# Redesigning a minibinder for a Streptomycetaceae AMIN-like protein

The target is an AMIN-like domain-containing protein from Streptomycetaceae.

Target sequence: MFTPTRATALAAAGTLLAAGGALAATPAAASSPTGAQVVNARIAGHPTYDRIVIDVKGALPKATVQRVDRLRYDGSGKAVPLAGKSFLRITLTPAVAHNAAGTAVYRGPRLTTLRLTRVKGLALTGDFEGYVSFGVALDKKTGWTVTRLGSPSRLVVDIKR

Starting binder: MSYFEEKFFKLKKAFLNKKTIRFKTKDGEALFKKIEASRENGKLKLKMYFKRDGKIEKREKIIESEEQLEAFIRRLLRFLEEHGLEIEI

Backbone model:
Amino acid sequence: MFTPTRATALAAAGTLLAAGGALAATPAAASSPTGAQVVNARIAGHPTYDRIVIDVKGALPKATVQRVDRLRYDGSGKAVPLAGKSFLRITLTPAVAHNAAGTAVYRGPRLTTLRLTRVKGLALTGDFEGYVSFGVALDKKTGWTVTRLGSPSRLVVDIKR
Amino acid sequence: MSYFEEKFFKLKKAFLNKKTIRFKTKDGEALFKKIEASRENGKLKLKMYFKRDGKIEKREKIIESEEQLEAFIRRLLRFLEEHGLEIEI
């Protein structure tokens, strides 16, 4: 049931020279926002895994999960103040965590510490120009699985014990 | 004029004049390095540069109207504020 997602097809997700970057958002005749809206992140412990759910309004966008050496905020590059022995970066694109007026639609934790078996913290690390990113702190280097769900759109990342 | 309005007009003027806008933190370097403004097929093109772990990452936006430019600037100002970035023009 649980398999680590080695969907490393986006291993170079940190290097973005996207051909669509020039028109990441297609203008709509009715000024509709472009990209999926990331509205929440929920984290819960289960007997054999810790589950992260990223809730999305609209079609679930492309998502990557990468193990990284440290967590940094996307703008400043400052270290995210979460302790851990292993760190993951989750990136969704095309996506936004705010509406056209610039008001946040993301209602989840921006920075939180947790006392789950593996997941010790989560932070929203970026929301700019079609990319929404999260940092996850783990107490141990273990694998994960990624599941894409609809109705409603959700990205599920299960962290193995 | 508010701090937001002053920055808004400063950025708008800079982009329309195809200037490069650079960013820093209070403590020095920022991951989000700069935006270069240019023209492509008569439209304003904004190239955003990030440097993460020694690698340059780029994002591009074509601006097709004043409304789109103003919306971009509002998103930019919110991102700068949230991440503690300062503007150097």

Every structure and every effect on binding described here comes from computation, not experiment.

## 1. F32N/F50I/E60W

Binder loop residue Phe32 rests against the target's Gly75 and Phe128, with a backbone hydrogen bond to Gly75. On the binder's strands, Phe50 grazes target Asp74 and Phe128, and Glu60 grazes target Gly21. What does F32N/F50I/E60W do?

It is predicted to be strongly deleterious, and no reliable complex emerges. Removing two aromatic rings near target Phe128 may dismantle a hydrophobic patch, though the replacements cannot be judged separately.

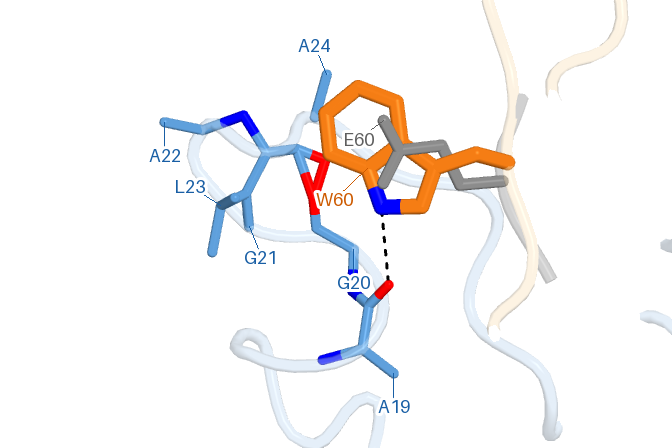
E60W beside target residues Ala19 to Ala24, with the old side chain gray, the new one orange and the target blue. Here and below, any dashes link polar atoms that lie close in one sampled model; a bond that most other predictions lack is treated as absent in the text.

## 2. E57T/Q68K/H83Y

His83, on the binder's second helix, touches target Gly75 and hydrogen-bonds to its backbone. Binder Gln68 brushes target Pro27, while Glu57 has no lasting partner. How does E57T/Q68K/H83Y compare with the incumbent, the best design so far?

The variant is much less likely to bind, by the model. Thr57 and Lys68 make no stable contact. Tyr83 reaches target Tyr73, Thr125 and Gly126 and bonds through its backbone to Ser76, but the Gly75 bond disappears. The larger ring may fit poorly against this loop.

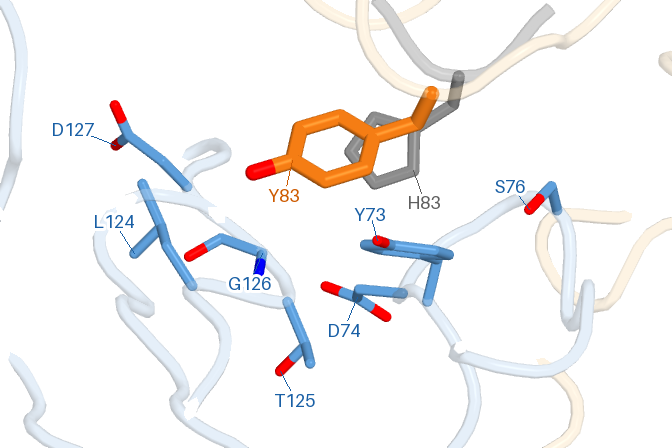
H83Y with target Tyr73, Asp74, Ser76 and Leu124 to Asp127.

## 3. L31Y/F32I/Q68E

Binder Leu31 lies against target Asp74 and Gly77, pairing its backbone with Gly75 and Ser76. Its neighbor Phe32 touches target Gly75 and Phe128, and Gln68 skims target Pro27. Does L31Y/F32I/Q68E help?

The combination is predicted to be deleterious. Tyr31 adds a hydrogen bond to target Arg72, and Glu68 finds no partner. Ile32 keeps the backbone bond but no longer reaches target Phe128, suggesting that the ring matters. Binder Lys61 also loses its salt bridge to target Glu129.

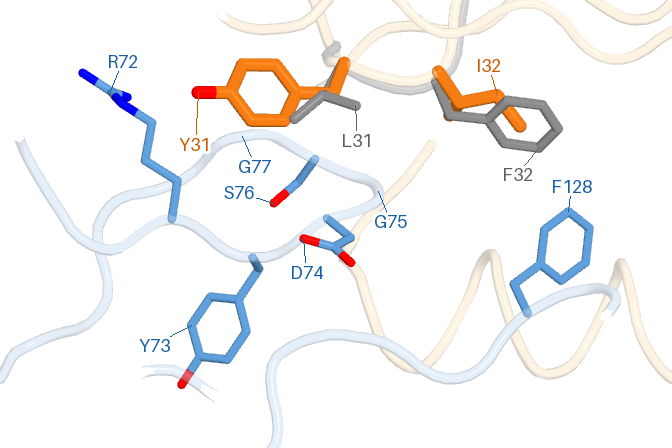
L31Y/F32I with target Arg72 to Gly77 and Phe128, the old binder overlaid on the new pose.

## 4. T25Y

Thr25 sits in a binder loop against target Ser76. What comes of T25Y, which supplies a much larger side chain?

The replacement is predicted to be neutral, so the incumbent stays. Tyr25 touches target Lys78 as well as Ser76, but the binder shifts and its Leu31 loses contacts with the same target loop. Gains and losses may cancel.

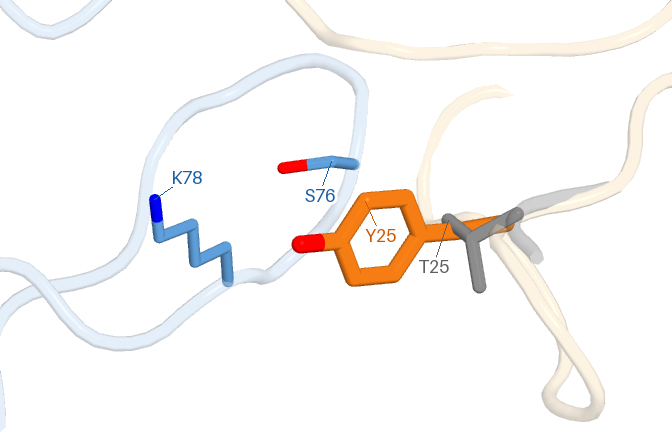
T25Y with target Ser76 and Lys78, the old binder overlaid on the new pose.

## 5. L31W/E57S/R78Q

Binder Leu31 lines the target's Asp74 to Gly77 loop, helical Arg78 leans on target Gly102, and Glu57 has no regular contact. How does L31W/E57S/R78Q fare?

By the model, it is about as likely to bind as the incumbent, which remains. Trp31 preserves the backbone pairing and extends to target Arg72, Gln78 hydrogen-bonds to the backbone of target Gly102, and Ser57 stays unengaged. Binder Arg75 trades its salt bridge with target Glu129 for a bond to the Asp127 backbone. Position 31 seems to have room for a large ring.

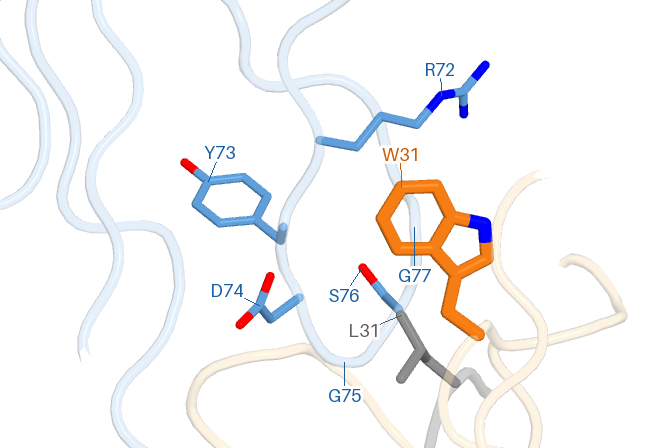
L31W with target residues Arg72 to Gly77.

## 6. R78Q/E82R/L85F

On the binder's helix, Arg78 meets target Gly102 and Glu82 forms a salt bridge with target Arg110. Just beyond, Leu85 covers target Gly75 and Ser76. What follows from R78Q/E82R/L85F?

A strongly deleterious effect is predicted, with no trustworthy placement of the binder. Since R78Q was tolerated in round 5, suspicion falls on the others. Arg82 could repel target Arg110, and Phe85 could crowd the target loop.

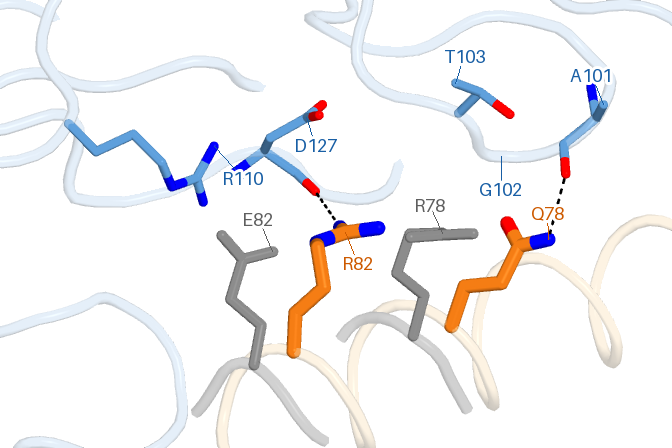
R78Q/E82R with target Ala101 to Thr103, Arg110 and Asp127.

## 7. A30H/E57H/E64L

Binder Ala30 only skims target Gly75 and Ser76, Glu64 skims target Leu23, and Glu57 holds nothing consistently. Does A30H/E57H/E64L matter at such peripheral positions?

It leaves the design far less likely to bind, by the model. His30 presses on target Ser76, while His57 and Leu64 make no lasting contacts. Binder Met48 and Arg59 both lose hold of target Phe128. Extra bulk at position 30 may displace the binder, but that is not tested alone.

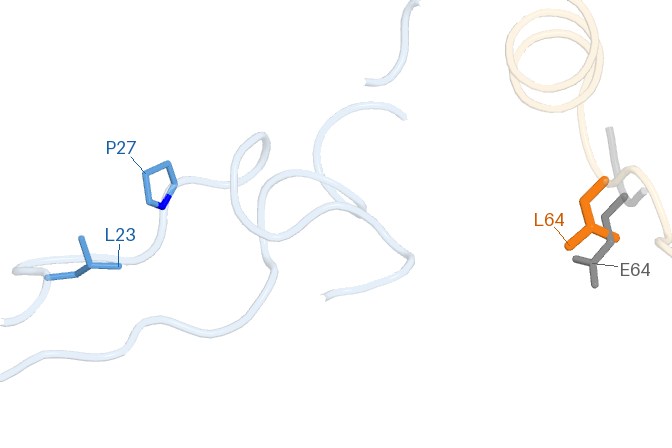
E64L with target Leu23 and Pro27.

## 8. A30R/M48A/R75K

Met48, on a binder strand, contacts target Phe128 and Glu129. Binder Arg75 pairs with that same glutamate, and Ala30 lightly touches target Gly75 and Ser76. What is the effect of A30R/M48A/R75K?

The prediction is strongly deleterious, and the complex cannot be placed with confidence. Lysine retains the positive charge, so likelier causes are a cavity left by Ala48 beside target Phe128 or crowding from Arg30.

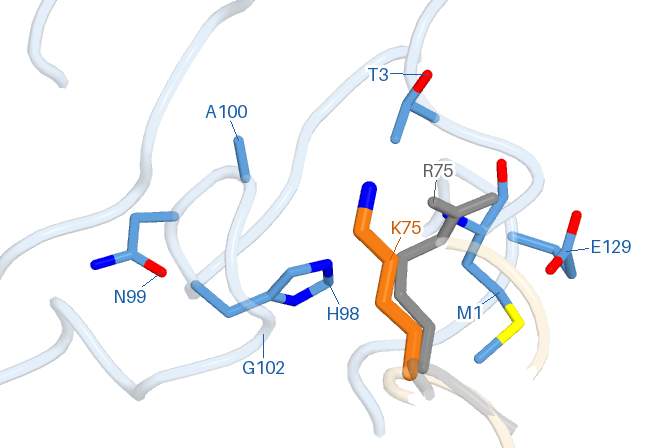
R75K with target residues including His98 to Ala100, Gly102 and Glu129.

## 9. F79K

Phe79 projects from the binder's helix onto target Asp74, Gly75 and Phe128. With an acidic residue so close, does F79K pay off?

This single replacement is predicted to be strongly deleterious. Lys79 does form a salt bridge with target Asp74 and still touches Phe128, but the Gly75 contact goes, and binder Met48 separates from target Phe128. The charge pair probably cannot repay the loss of a broad ring and the cost of partly burying a lysine.

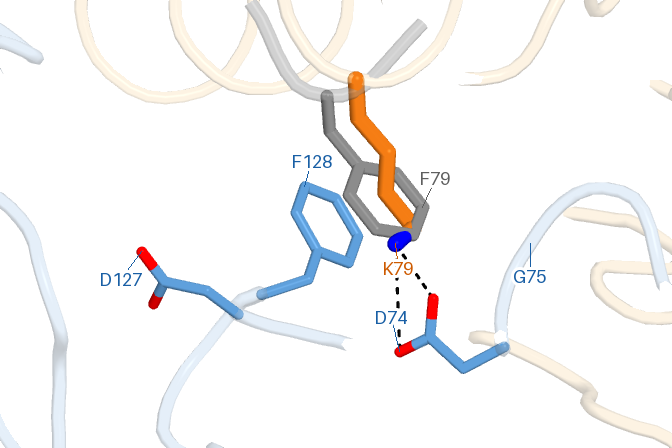
F79K with target Asp74, Gly75, Asp127 and Phe128.

## 10. D27E/E57F/L76M

Binder loop residue Asp27 grazes target Lys78, helical Leu76 sits against target Phe128, and Glu57 lacks a steady partner. Where does D27E/E57F/L76M lead?

By the model, binding becomes much less likely. Glu27 gains a salt bridge to target Lys78, Met76 still meets target Phe128, and Phe57 stays unengaged. Binder Leu31 loses some contacts, but it also did so in the neutral round 4. The contacts do not explain the drop.

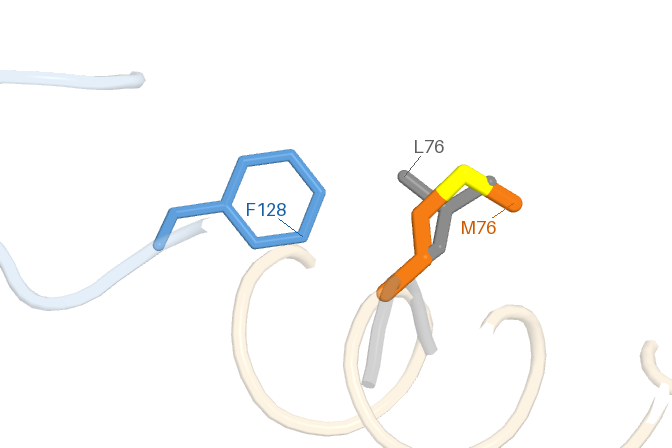
L76M with target Phe128.

## 11. T25Y/D27W/E60G

Binder Thr25 contacts target Ser76, while Asp27 and Glu60 just brush target Lys78 and Gly21, respectively. Is T25Y/D27W/E60G an improvement?

It is predicted to be deleterious. Tyr25 again spans target Ser76 and Lys78, Trp27 finds no stable contact, and Gly60 only grazes target Leu23. T25Y alone was neutral, which points toward the other replacements. Glycine may, for example, loosen the binder's strand.

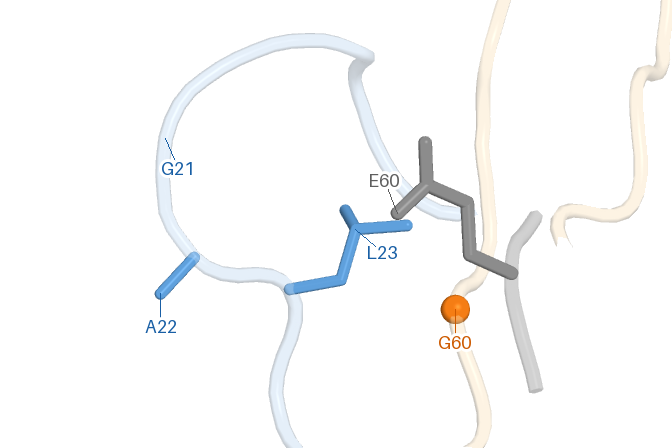
E60G with target Gly21, Ala22 and Leu23.

## 12. H83Q

Binder His83 rests on target Gly75 and hydrogen-bonds to its backbone. What happens when H83Q exchanges the ring for an amide?

The replacement is predicted to be beneficial, and this design becomes the incumbent. Gln83 keeps the Gly75 contacts and adds hydrogen bonds to the backbones of target Ser76 and Thr125. A slender, flexible side chain that both donates and accepts hydrogen bonds probably suits this exposed backbone. As the binder shifts, its Arg52 leaves target Asp74 for Thr91, and its Asp53 pairs with target Arg89.

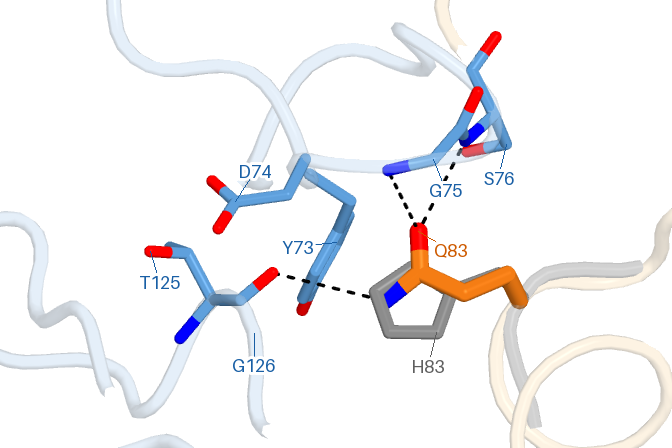
H83Q with target Tyr73 to Ser76, Thr125 and Gly126, the old binder overlaid on the new pose.

## 13. T25P/R59E/R74N

In the incumbent, now carrying Gln83, Thr25 touches target Ser76, strand residue Arg59 touches target Tyr131, and helical Arg74 touches target Leu17. How does T25P/R59E/R74N perform?

The design is less likely to bind, by the model. Pro25 and Glu59 barely reach the old partners, and Asn74 has no lasting contact. Thinner packing may be responsible, along with the negative charge that Glu59 brings toward a target loop containing Asp127 and Glu129.

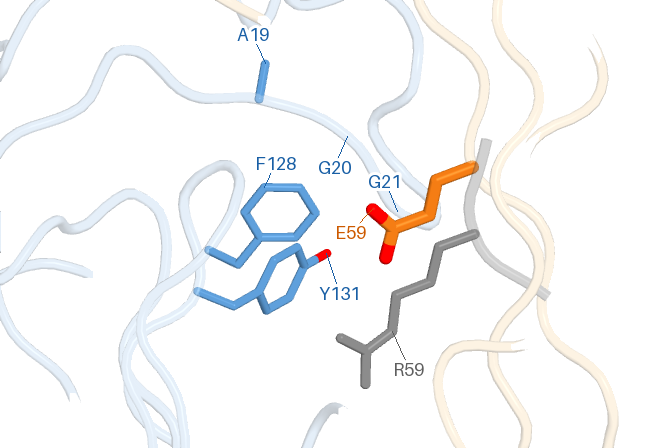
R59E with target Ala19 to Gly21, Phe128 and Tyr131.

## 14. L85W

Leu85, in the loop after the binder's helix, lies over target Gly75 and Ser76. What does the larger hydrophobic surface of L85W achieve?

Its predicted effect is strongly deleterious. Trp85 touches the same residues, but binder Gln83 no longer packs against target Gly75 and meets Tyr73 instead. The bulky ring may disturb the close fit around the glycine, consistent with the result for the variant containing Phe85.

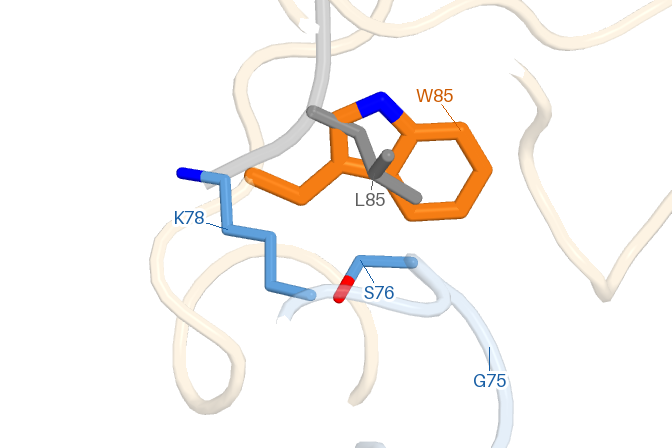
L85W with target Gly75, Ser76 and Lys78.

## 15. K61S/R74Y/Q83H

Binder Lys61 forms a salt bridge with target Glu129, Arg74 touches target Leu17, and Gln83 bonds to the backbones of target Gly75, Ser76 and Thr125. What does K61S/R74Y/Q83H bring?

The set is predicted to be deleterious. Ser61 offers only a hydrogen bond to target Glu129, Tyr74 is unengaged, and His83 bonds only to target Gly75. Undoing round 12 plausibly accounts for some of the decline, and the lost charge pair may add to it.

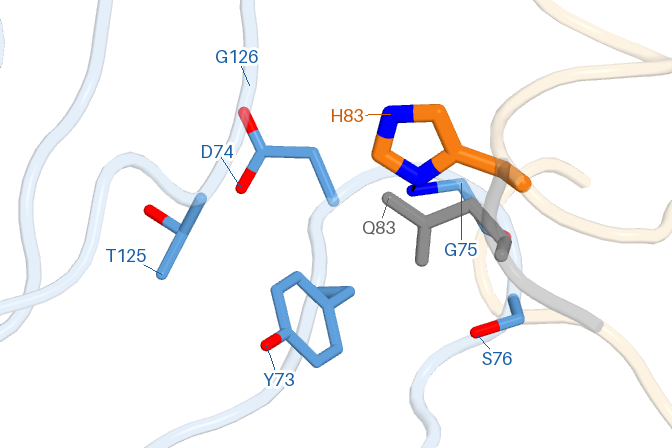
Q83H with target Tyr73 to Ser76, Thr125 and Gly126.

## 16. K61R/R75V/F79Y

Binder Lys61 and Arg75 both form salt bridges with target Glu129, while Phe79 now rests on target Gly75 and Phe128. How does K61R/R75V/F79Y turn out?

By the model, the variant is more likely to bind, and it becomes the incumbent. Arg61 maintains the salt bridge, and Val75 settles against target His98 and Phe128. Tyr79 keeps the ring contacts, adds target Asp127, and hydrogen-bonds to Asp74 and the Gly75 backbone. Unlike lysine, tyrosine can engage the aspartate while retaining aromatic packing. That may help, although no replacement here is isolated.

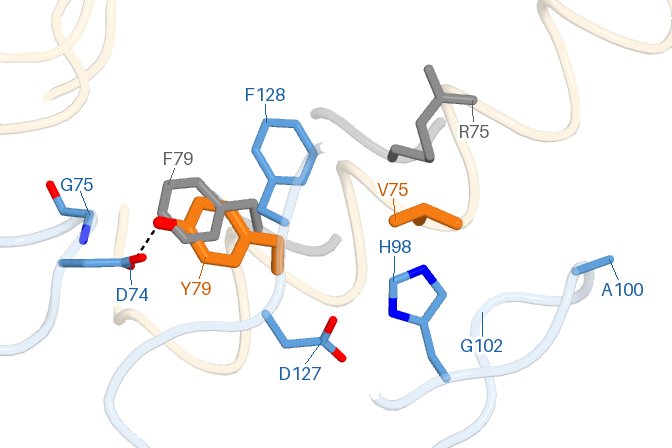
F79Y/R75V with target residues including Asp74, Gly75, His98, Asp127 and Phe128.

## 17. R78N

With those replacements carried forward, binder Arg78 lies against target Gly102 and hydrogen-bonds to its backbone. Does the shorter, uncharged side chain of R78N make a difference?

The change is predicted to be neutral, and the incumbent is kept. Asn78 gives up the packing but preserves the hydrogen bond, so length and charge seem to matter little here.

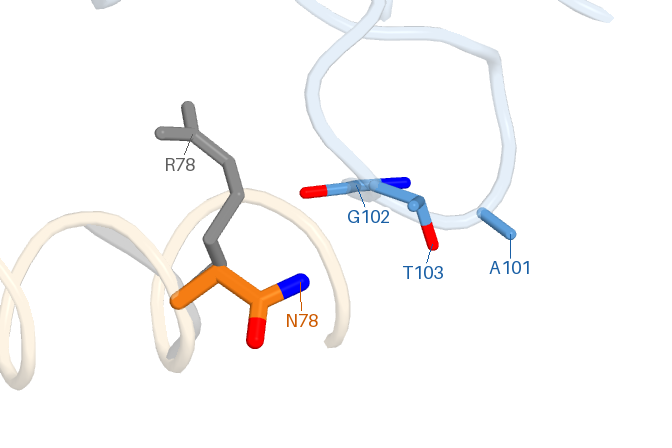
R78N with target Ala101 to Thr103, the old binder overlaid on the new pose.

## 18. F72Y

Phe72, on the binder's helix, contacts target Phe128 and Glu129. What does the added hydroxyl of F72Y contribute?

The model makes binding about as likely as before, so the incumbent stands. Tyr72 touches the same residues without a new hydrogen bond to the target, suggesting that the ring does the work.

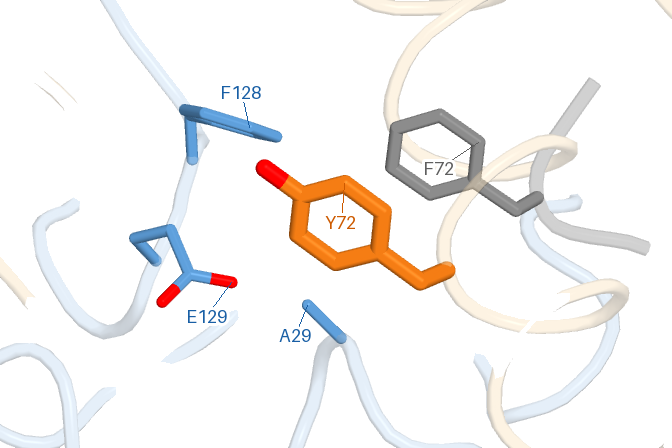
F72Y with target Ala29, Phe128 and Glu129.

## The resulting design and what the target wants

The best design comes from round 16 and carries K61R/R75V/F79Y/H83Q. It has a confidently modelled interface and is predicted to be much more likely to bind than the starting design.

Final binder: MSYFEEKFFKLKKAFLNKKTIRFKTKDGEALFKKIEASRENGKLKLKMYFKRDGKIEKRERIIESEEQLEAFIRVLLRYLEEQGLEIEI

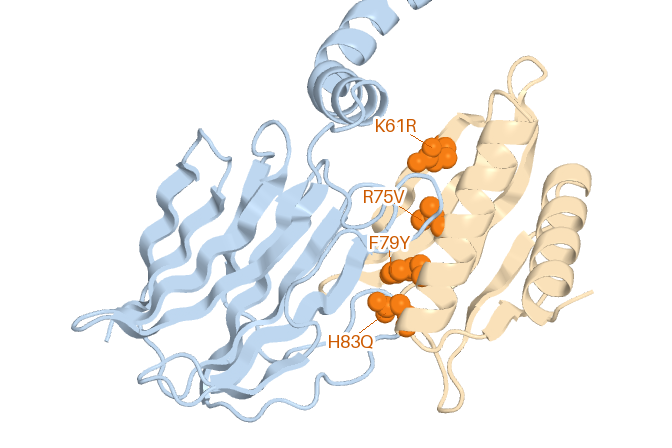
The whole final complex, with the target pale blue, the binder pale orange and the side chains that differ from the start as orange spheres.

The predictions favor a hydrophobic cluster around target Phe128, supplied by binder Phe32, Met48, Phe50, Phe72, Val75, Leu76 and Tyr79. Position 79 appears to need an aromatic ring, and position 72 accepts phenylalanine or tyrosine.

Along the target's Asp74 to Gly77 loop, they favor a close fit with hydrogen bonds: backbone pairing from binder positions 31 and 32, glutamine at 83, a tyrosine hydroxyl at 79, and leucine at 85. Around the edge, the preferred design matches charges, with binder Arg61 facing target Glu129, Glu82 facing target Arg110, and Asp53 facing target Arg89. Binder positions 25, 31 and 78 tolerate some variation without a predicted gain.

The clearest things to avoid are lysine at binder position 79 and tryptophan at 85. Evidence from combined replacements also cautions against shrinking 32 or 48, enlarging 30, placing tyrosine at 83, or reversing the charge at 59 or 82. In these predictions, a new salt bridge is no guarantee of progress, especially if it costs packing around target Gly75 and Phe128.